Student: The target is a putative S-adenosylmethionine-dependent methyltransferase from Lactobacillales, possibly just one domain of it.

Target sequence: MANLDLQFADKRKYDHVLDIGVGNGATTKYISTHFFCNSIIGIDISEKAIEQAKTKNLENNIRFEKRDIKETQYPSESFELICAFQNHFHWEDLHQSFLEIKRIMSKDGILL

Starting minibinder, 65 residues: REPFVLKRTRKDGKDFYDVFVGENVFTYSAPDDDEEETNRVIDGAIATMLLAQGMSPAEVRARFQ

In silico complex, binder last:
């Protein structure tokens, strides 16, 4: 069944996790409590969104950074889990965004 | 609507990408330096994401004309 690998995503431990499009930080907090994550970075292009997320989330393993998913500048193969729950990409941005996601995704990495 | 998952697996020096939508899986292979095949993987992942969000197959095909 095609969903067998999907069933194991929430049982795997992840060292470095990226949450794309954090808004007020609620999805980043959700990820930190529903997956086994050593560290998680939430990114958003909106500085205001990042400021709000920081005030709502004071946990040691969660950081928020202003970054553009089209060009994050993270090293290649940095993240074992990438979440993009709040996507509102323009069509022309989707290709660049997914190319960058592919670059920063680690070996055996997962995008949700 | 449907869950969307993309999973990268490296086996024997090759990258494989499994794109999951509900019960379906679509598997792609992209050599590290093959730009055309990489673009096909990216387009496949985007198409699968759009289907998972409820876009009809005909609408998805039209965007990739």
């Amino acid at each position: 069944m095609a969903n067998l690998d999907l069933q194991f995503a929430d049982k795997r431990k992840y060292d470095h996790v990226l949450d794309i499009g954090v808004g007020n930080g609620a999805t980043t907090k959700y990820i930190s409590t529903h997956f086994f994550c050593n560290s998680i970075i939430g990114i958003d292009i909106s500085e205001k969104a990042i400021e709000q997320a920081k005030t709502k989330n004071l946990e040691n393993n969660i950081r928020f950074e202003k970054r553009d998913i089209k060009e994050t500048q993270y090293p290649s193969e940095s993240f074992e889990l990438i979440c993009a729950f709040q996507n509102h990409f323009h069509w022309e941005d989707l290709h660049q965004s997914f190319l960058e996601i592919k670059r920063i995704m680690s070996k055996d990495g997962i995008l949700l | 609507r449907e869950p969307f998952v993309l999973k990268r697996t490296r086996k024997d020096g090759k990258d494989f990408y499994d794109v999951f939508v509900g019960e379906n899986v679509f598997t792609y292979s992209a050599p590290d330096d093959d730009e055309e095949e990489t673009n096909r993987v990216i387009d496949g992942a985007i198409a699968t994401m759009l289907l998972a969000q409820g876009m009809s197959p005909a609408e998805v095909r039209a965007r990739f004309q």

Where is the site?

Tutor: The binder's first strand pairs with the target's strand around L111, while its first helix lies against the target helix bearing W91, H95, F98 and K102. The structures, and every verdict on binding, come from computation rather than measurement. Each trial mutates the best binder so far, the template, and is compared with it.

Student: What does E23D do?

Tutor: Predicted binding is about the same, so the template stays. E23, in a binder loop, rests against the target's M1. The shorter aspartate has no stable partner, suggesting that this contact matters little.

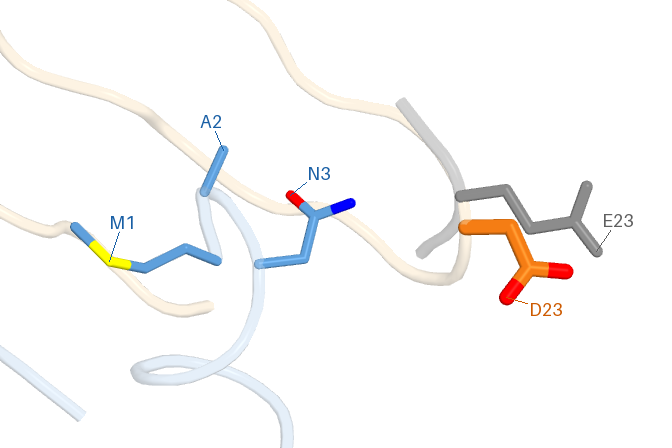
E23D near the target's M1, A2 and N3, with the old side chain gray, the new one orange and target residues blue. In every panel, a dashed line is a polar contact in that particular model; the discussion ignores those that don't recur across predictions.

Student: And A45I, in the first helix?

Tutor: It is predicted to strengthen binding and becomes the template. Both residues touch the target's F98, but isoleucine offers the ring more nonpolar surface, a plausible reason. Elsewhere, binder F20 gains contact with target F8, while binder F4 and L6 ease away from target L111 and M105, respectively.

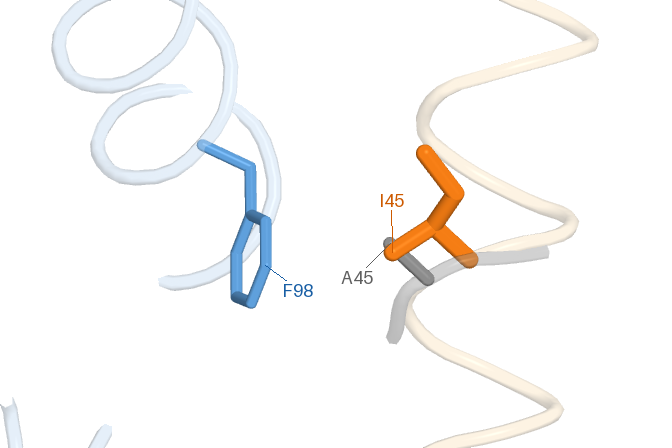
A45I beside the target's F98.

Student: What about K7H+F20V, on the binder's strands?

Tutor: The variant is far less likely to bind, by the model, and is dropped. In the template, K7 grazes the target's G109 and I110, and F20 lies against its F8. The variant has no reliable pose, so its contacts are unknown and neither mutation can be singled out.

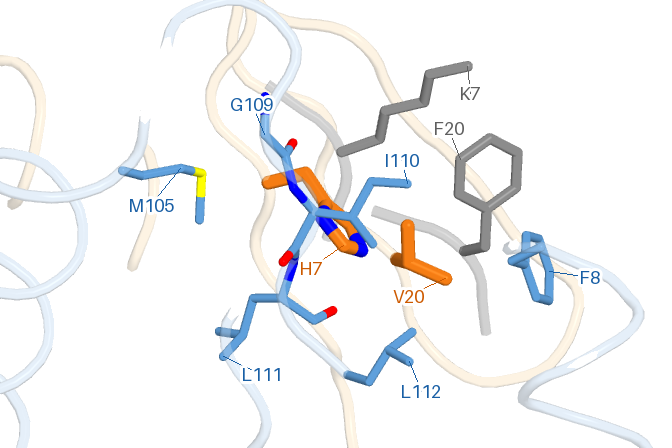
K7H+F20V laid onto the template's pose, near the target's F8, M105 and G109 to L112.

Student: How does T9S+Y17F fare?

Tutor: The pair is predicted to boost binding, and both are carried forward. Position 9 trades a glancing contact with the target's D108 for one with K107. Position 17, on the second strand, loses its hydroxyl but stays against the target's K102. Such small shifts don't explain the gain or show which mutation supplies it.

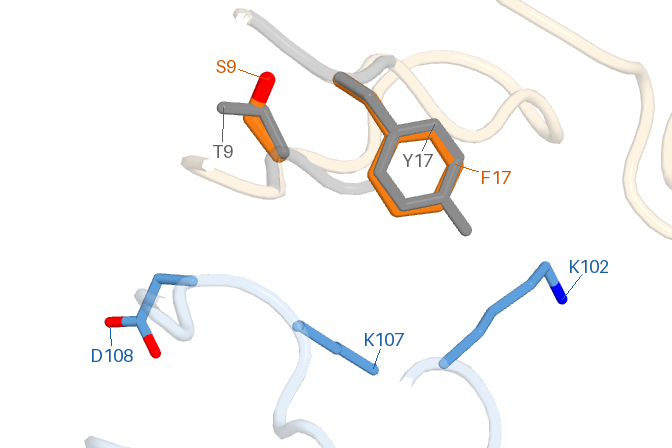
T9S+Y17F with the target's K102, K107 and D108.

Student: And F4L+L50R?

Tutor: This is predicted to weaken binding, so the template stands. Loop residue 4 still skims the target's L111 and L112, and now Q86 and H88 too. In the helix, R50 brushes target L94, as leucine does, plus F89, while binder I45 loses target F98. A charge may suit that nonpolar patch poorly, though either mutation could be responsible.

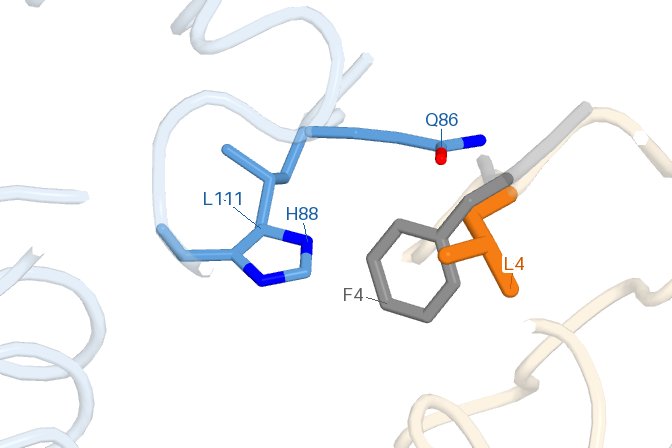
F4L near the target's Q86, H88 and L111.

Student: What happens with F20Y?

Tutor: The model finds little difference, and F20 stays. Tyrosine meets the target's F8 more lightly than phenylalanine does, so a looser contact appears tolerable, at least with an aromatic ring retained.

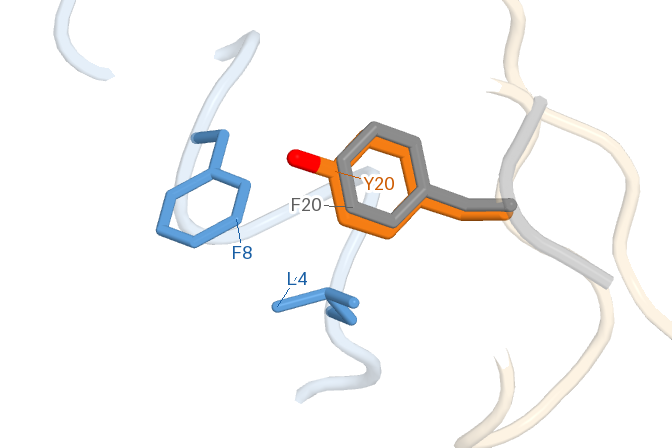
F20Y beside the target's L4 and F8.

Student: What of F4L+I42L?

Tutor: Predicted binding diminishes, and neither is kept. L4 makes only faint contact with the target's D5, L111 and L112. In the helix, I42 nestles among target H95, F98, L99 and K102, whereas leucine holds only L99 and K102. Binder I45 also loses F98 and I46 loses H95, although L50 and R63 gain contacts around target L94. Isoleucine's branching may fit better, but F4L could contribute.

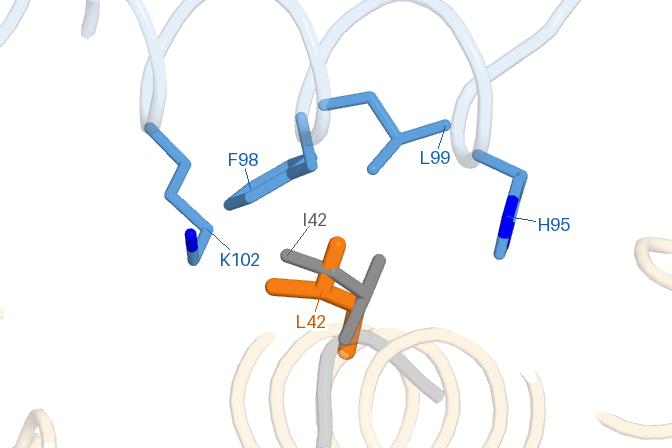
I42L among the target's H95, F98, L99 and K102.

Student: And R10G+D15L?

Tutor: By the model, this variant is less likely to bind, so it is set aside. Glycine gives up R10's contact with the target's K107, and leucine cannot keep D15's salt bridge to the target's K102. Either loss could outweigh the salt bridge that binder R8 gains with target E77.

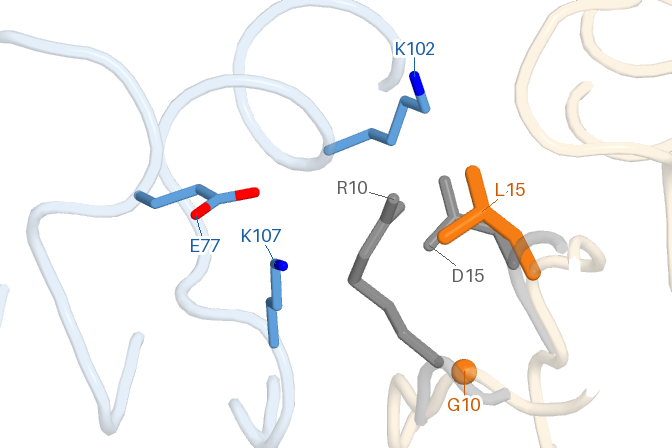
R10G+D15L with the target's E77, K102 and K107.

Student: What does R8V+I45W do?

Tutor: It is predicted to weaken binding sharply and is discarded. R8, on the first strand, hydrogen-bonds to the backbone of the target's K102 and M105 and lies against M105 and K107. Valine keeps the strand pairing and M105 contact, but its side chain cannot hydrogen-bond. W45 touches target F98 and now K102. Lost bonds, added bulk or both may be the cause.

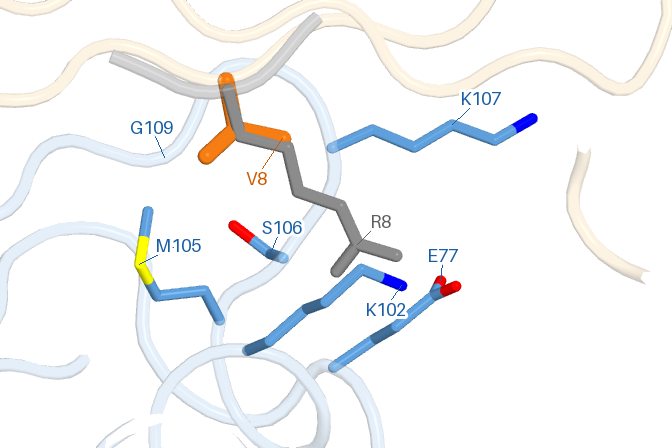
R8V near the target's E77, K102, M105, S106, K107 and G109.

Student: How about F4Y?

Tutor: Binding is predicted to weaken, so F4 remains. Phenylalanine lightly touches the target's L111 and L112, while tyrosine finds no lasting contact. Its hydroxyl may be unwelcome beside those leucines.

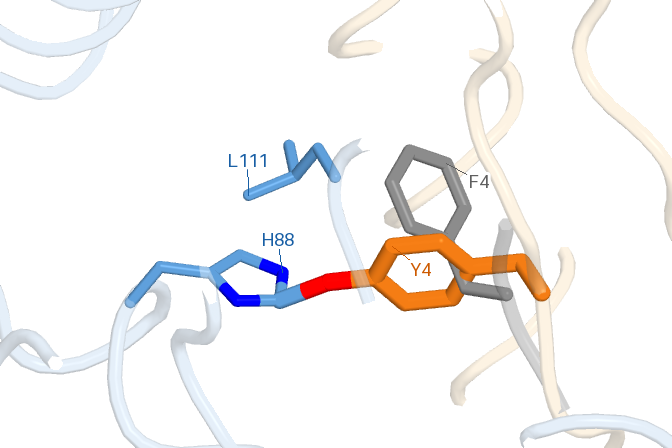
F4Y near the target's H88 and L111.

Student: And N39D, in the first helix?

Tutor: Predicted binding holds about level, leaving the template unchanged. Both side chains lie against the target's H95 and hydrogen-bond to it, so either an amide or a carboxylate seems to serve.

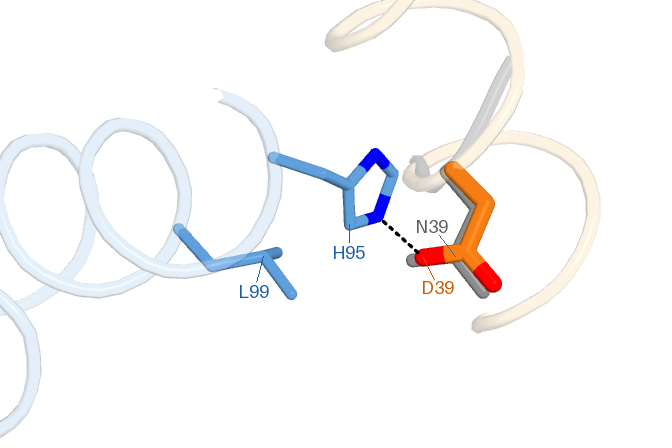
N39D with the target's H95 and L99.

Student: What comes of K7D+F20L?

Tutor: A steep fall in predicted binding rules the pair out. In the template, both K7 and F20 rest on the target's F8, but the variant cannot be placed with confidence. As with K7H+F20V, changing both neighbors of that ring may be the trouble.

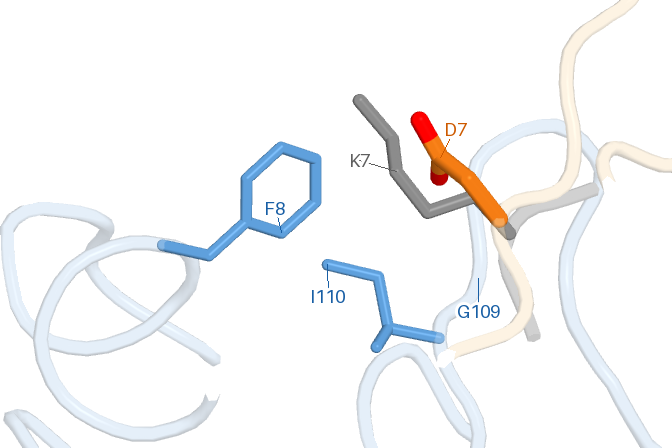
K7D laid onto the template's pose, near the target's F8, G109 and I110.

Student: And F17M+R63D?

Tutor: Together they are predicted to diminish binding and are not kept. M17 still meets the target's K102, and D63, in the second helix, still meets its W91. However, binder D15 loses its salt bridge to K102, and R10 its packing on target K107. Those indirect losses may matter, as might replacing a cation with an anion beside tryptophan.

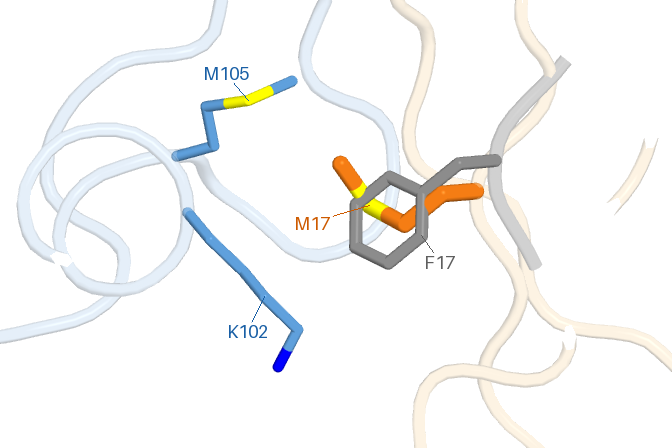
F17M beside the target's K102 and M105.

Student: What about V5L+K7F, on the first strand?

Tutor: The model makes this one much less likely to bind, and the template stays. V5 normally sits against the target's F8 and L112, with K7 also on F8. No trustworthy pose emerges, so crowding by the bulkier replacements is only a guess.

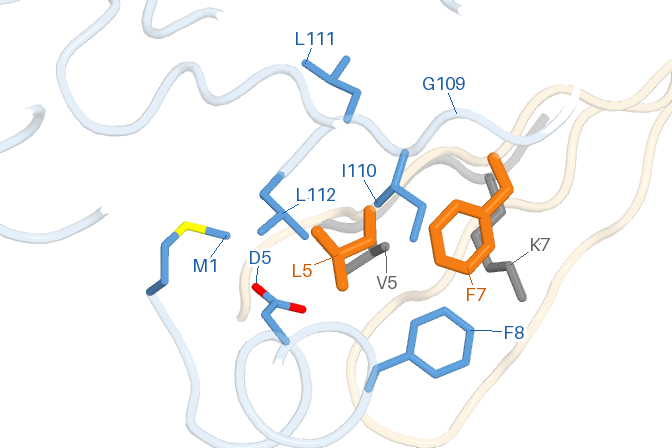
V5L+K7F laid onto the template's pose, near the target's M1, D5, F8 and G109 to L112.

Student: How does R10S+M49Q turn out?

Tutor: It is predicted to weaken binding, so both are dropped. S10 preserves contact with the target's K107. In the helix, M49 spans target L94 and F98, but glutamine keeps only F98. A polar amide probably suits that oily surface less well, though its effect isn't isolated.

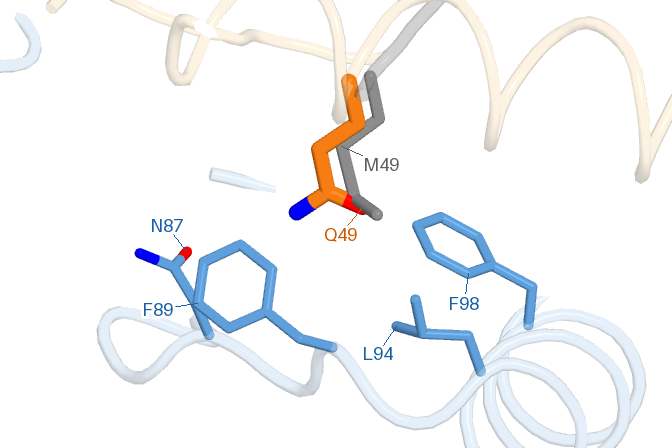
M49Q with the target's N87, F89, L94 and F98.

Student: And K7R+R8G?

Tutor: Predicted binding drops greatly, and the template is retained. R7 only grazes the target's F8, G109 and I110. G8 still pairs through its backbone, but loses arginine's side-chain bonds to target K102 and M105 and its packing on M105 and K107. Binder R10 and I42 lose contacts too. Strand pairing alone appears insufficient, though both mutations may contribute.

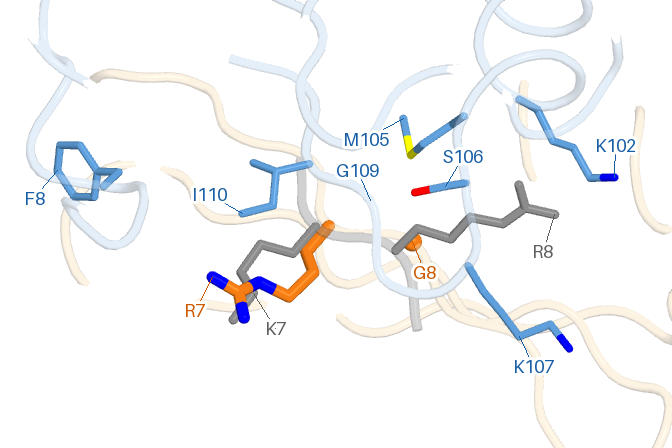
K7R+R8G with the target's F8, K102, M105, S106, K107, G109 and I110.

Student: What does E2L+D32E do, in the binder's loops?

Tutor: The design is more likely to bind, by the model, and becomes the template. E2 has no stable partner, whereas L2 tucks against the target's A84, F89, L111 and L112. Binder R1 gains a salt bridge to target D5, plus packing and a backbone hydrogen bond with F85, while I42 lets go of target K102. Position 32 stays clear of the target, so burying leucine is the likelier explanation, though untested alone.

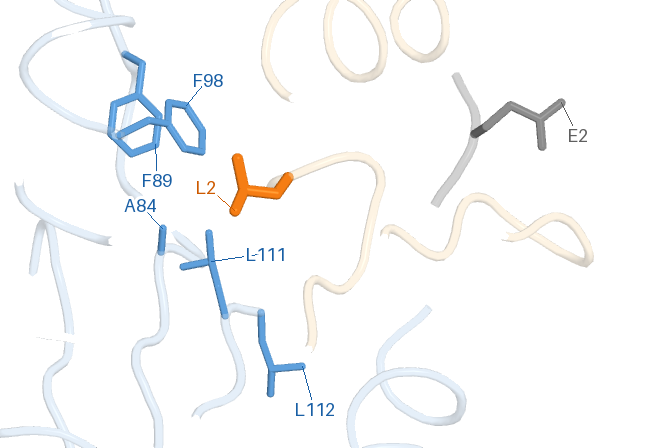
E2L with the earlier binder laid onto the new pose, among the target's A84, F89, F98, L111 and L112.

Student: And R8K?

Tutor: It is predicted to diminish binding, so R8 stays. Lysine keeps arginine's contacts, including hydrogen bonds to the target's K102 and M105 backbone, yet binder R1 loses target D5 and F85. The local contacts don't explain that distant change.

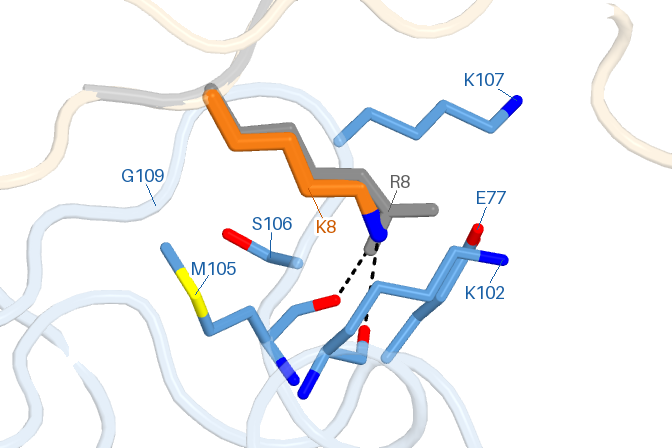
R8K near the target's E77, K102, M105, S106, K107 and G109.

Student: Which design comes out best overall?

Tutor: The one carrying E2L+T9S+Y17F+D32E+A45I, which the model rates far more likely to bind than the start, with a confidently predicted interface.

Final sequence: RLPFVLKRSRKDGKDFFDVFVGENVFTYSAPEDDEEETNRVIDGIIATMLLAQGMSPAEVRARFQ

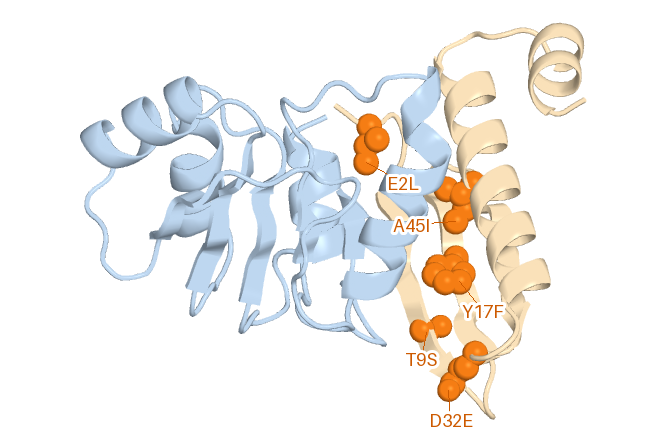
The final complex, with the target pale blue, the binder pale orange and side chains that differ from the start as orange spheres.

Student: So what does this target want from a binder?

Tutor: The predictions favor a strand whose residues 6 and 8 pair with the target's L111 and G109, with arginine at 8 also reaching the target's backbone. Ahead of it, they favor leucine at 2 in the nonpolar pocket by target F89, R1 near target D5, and phenylalanine at 4. Binder V5, K7 and an aromatic residue at 20 surround target F8, while F17 meets target K102.

On the helix, they favor nonpolar I42, I46 and M49 across target L94 to L99, and isoleucine over alanine at 45, although its F98 contact doesn't persist in the final model. Binder N39 and D43 hydrogen-bond to target H95, and L50, R63 and F64 cover target W91.

The predictions argue against lysine at 8 and tyrosine at 4. On the less certain evidence of paired mutations, they also discourage short side chains at 8, polar ones at 49 or 50, and replacing K7 along with another neighbor of the target's F8.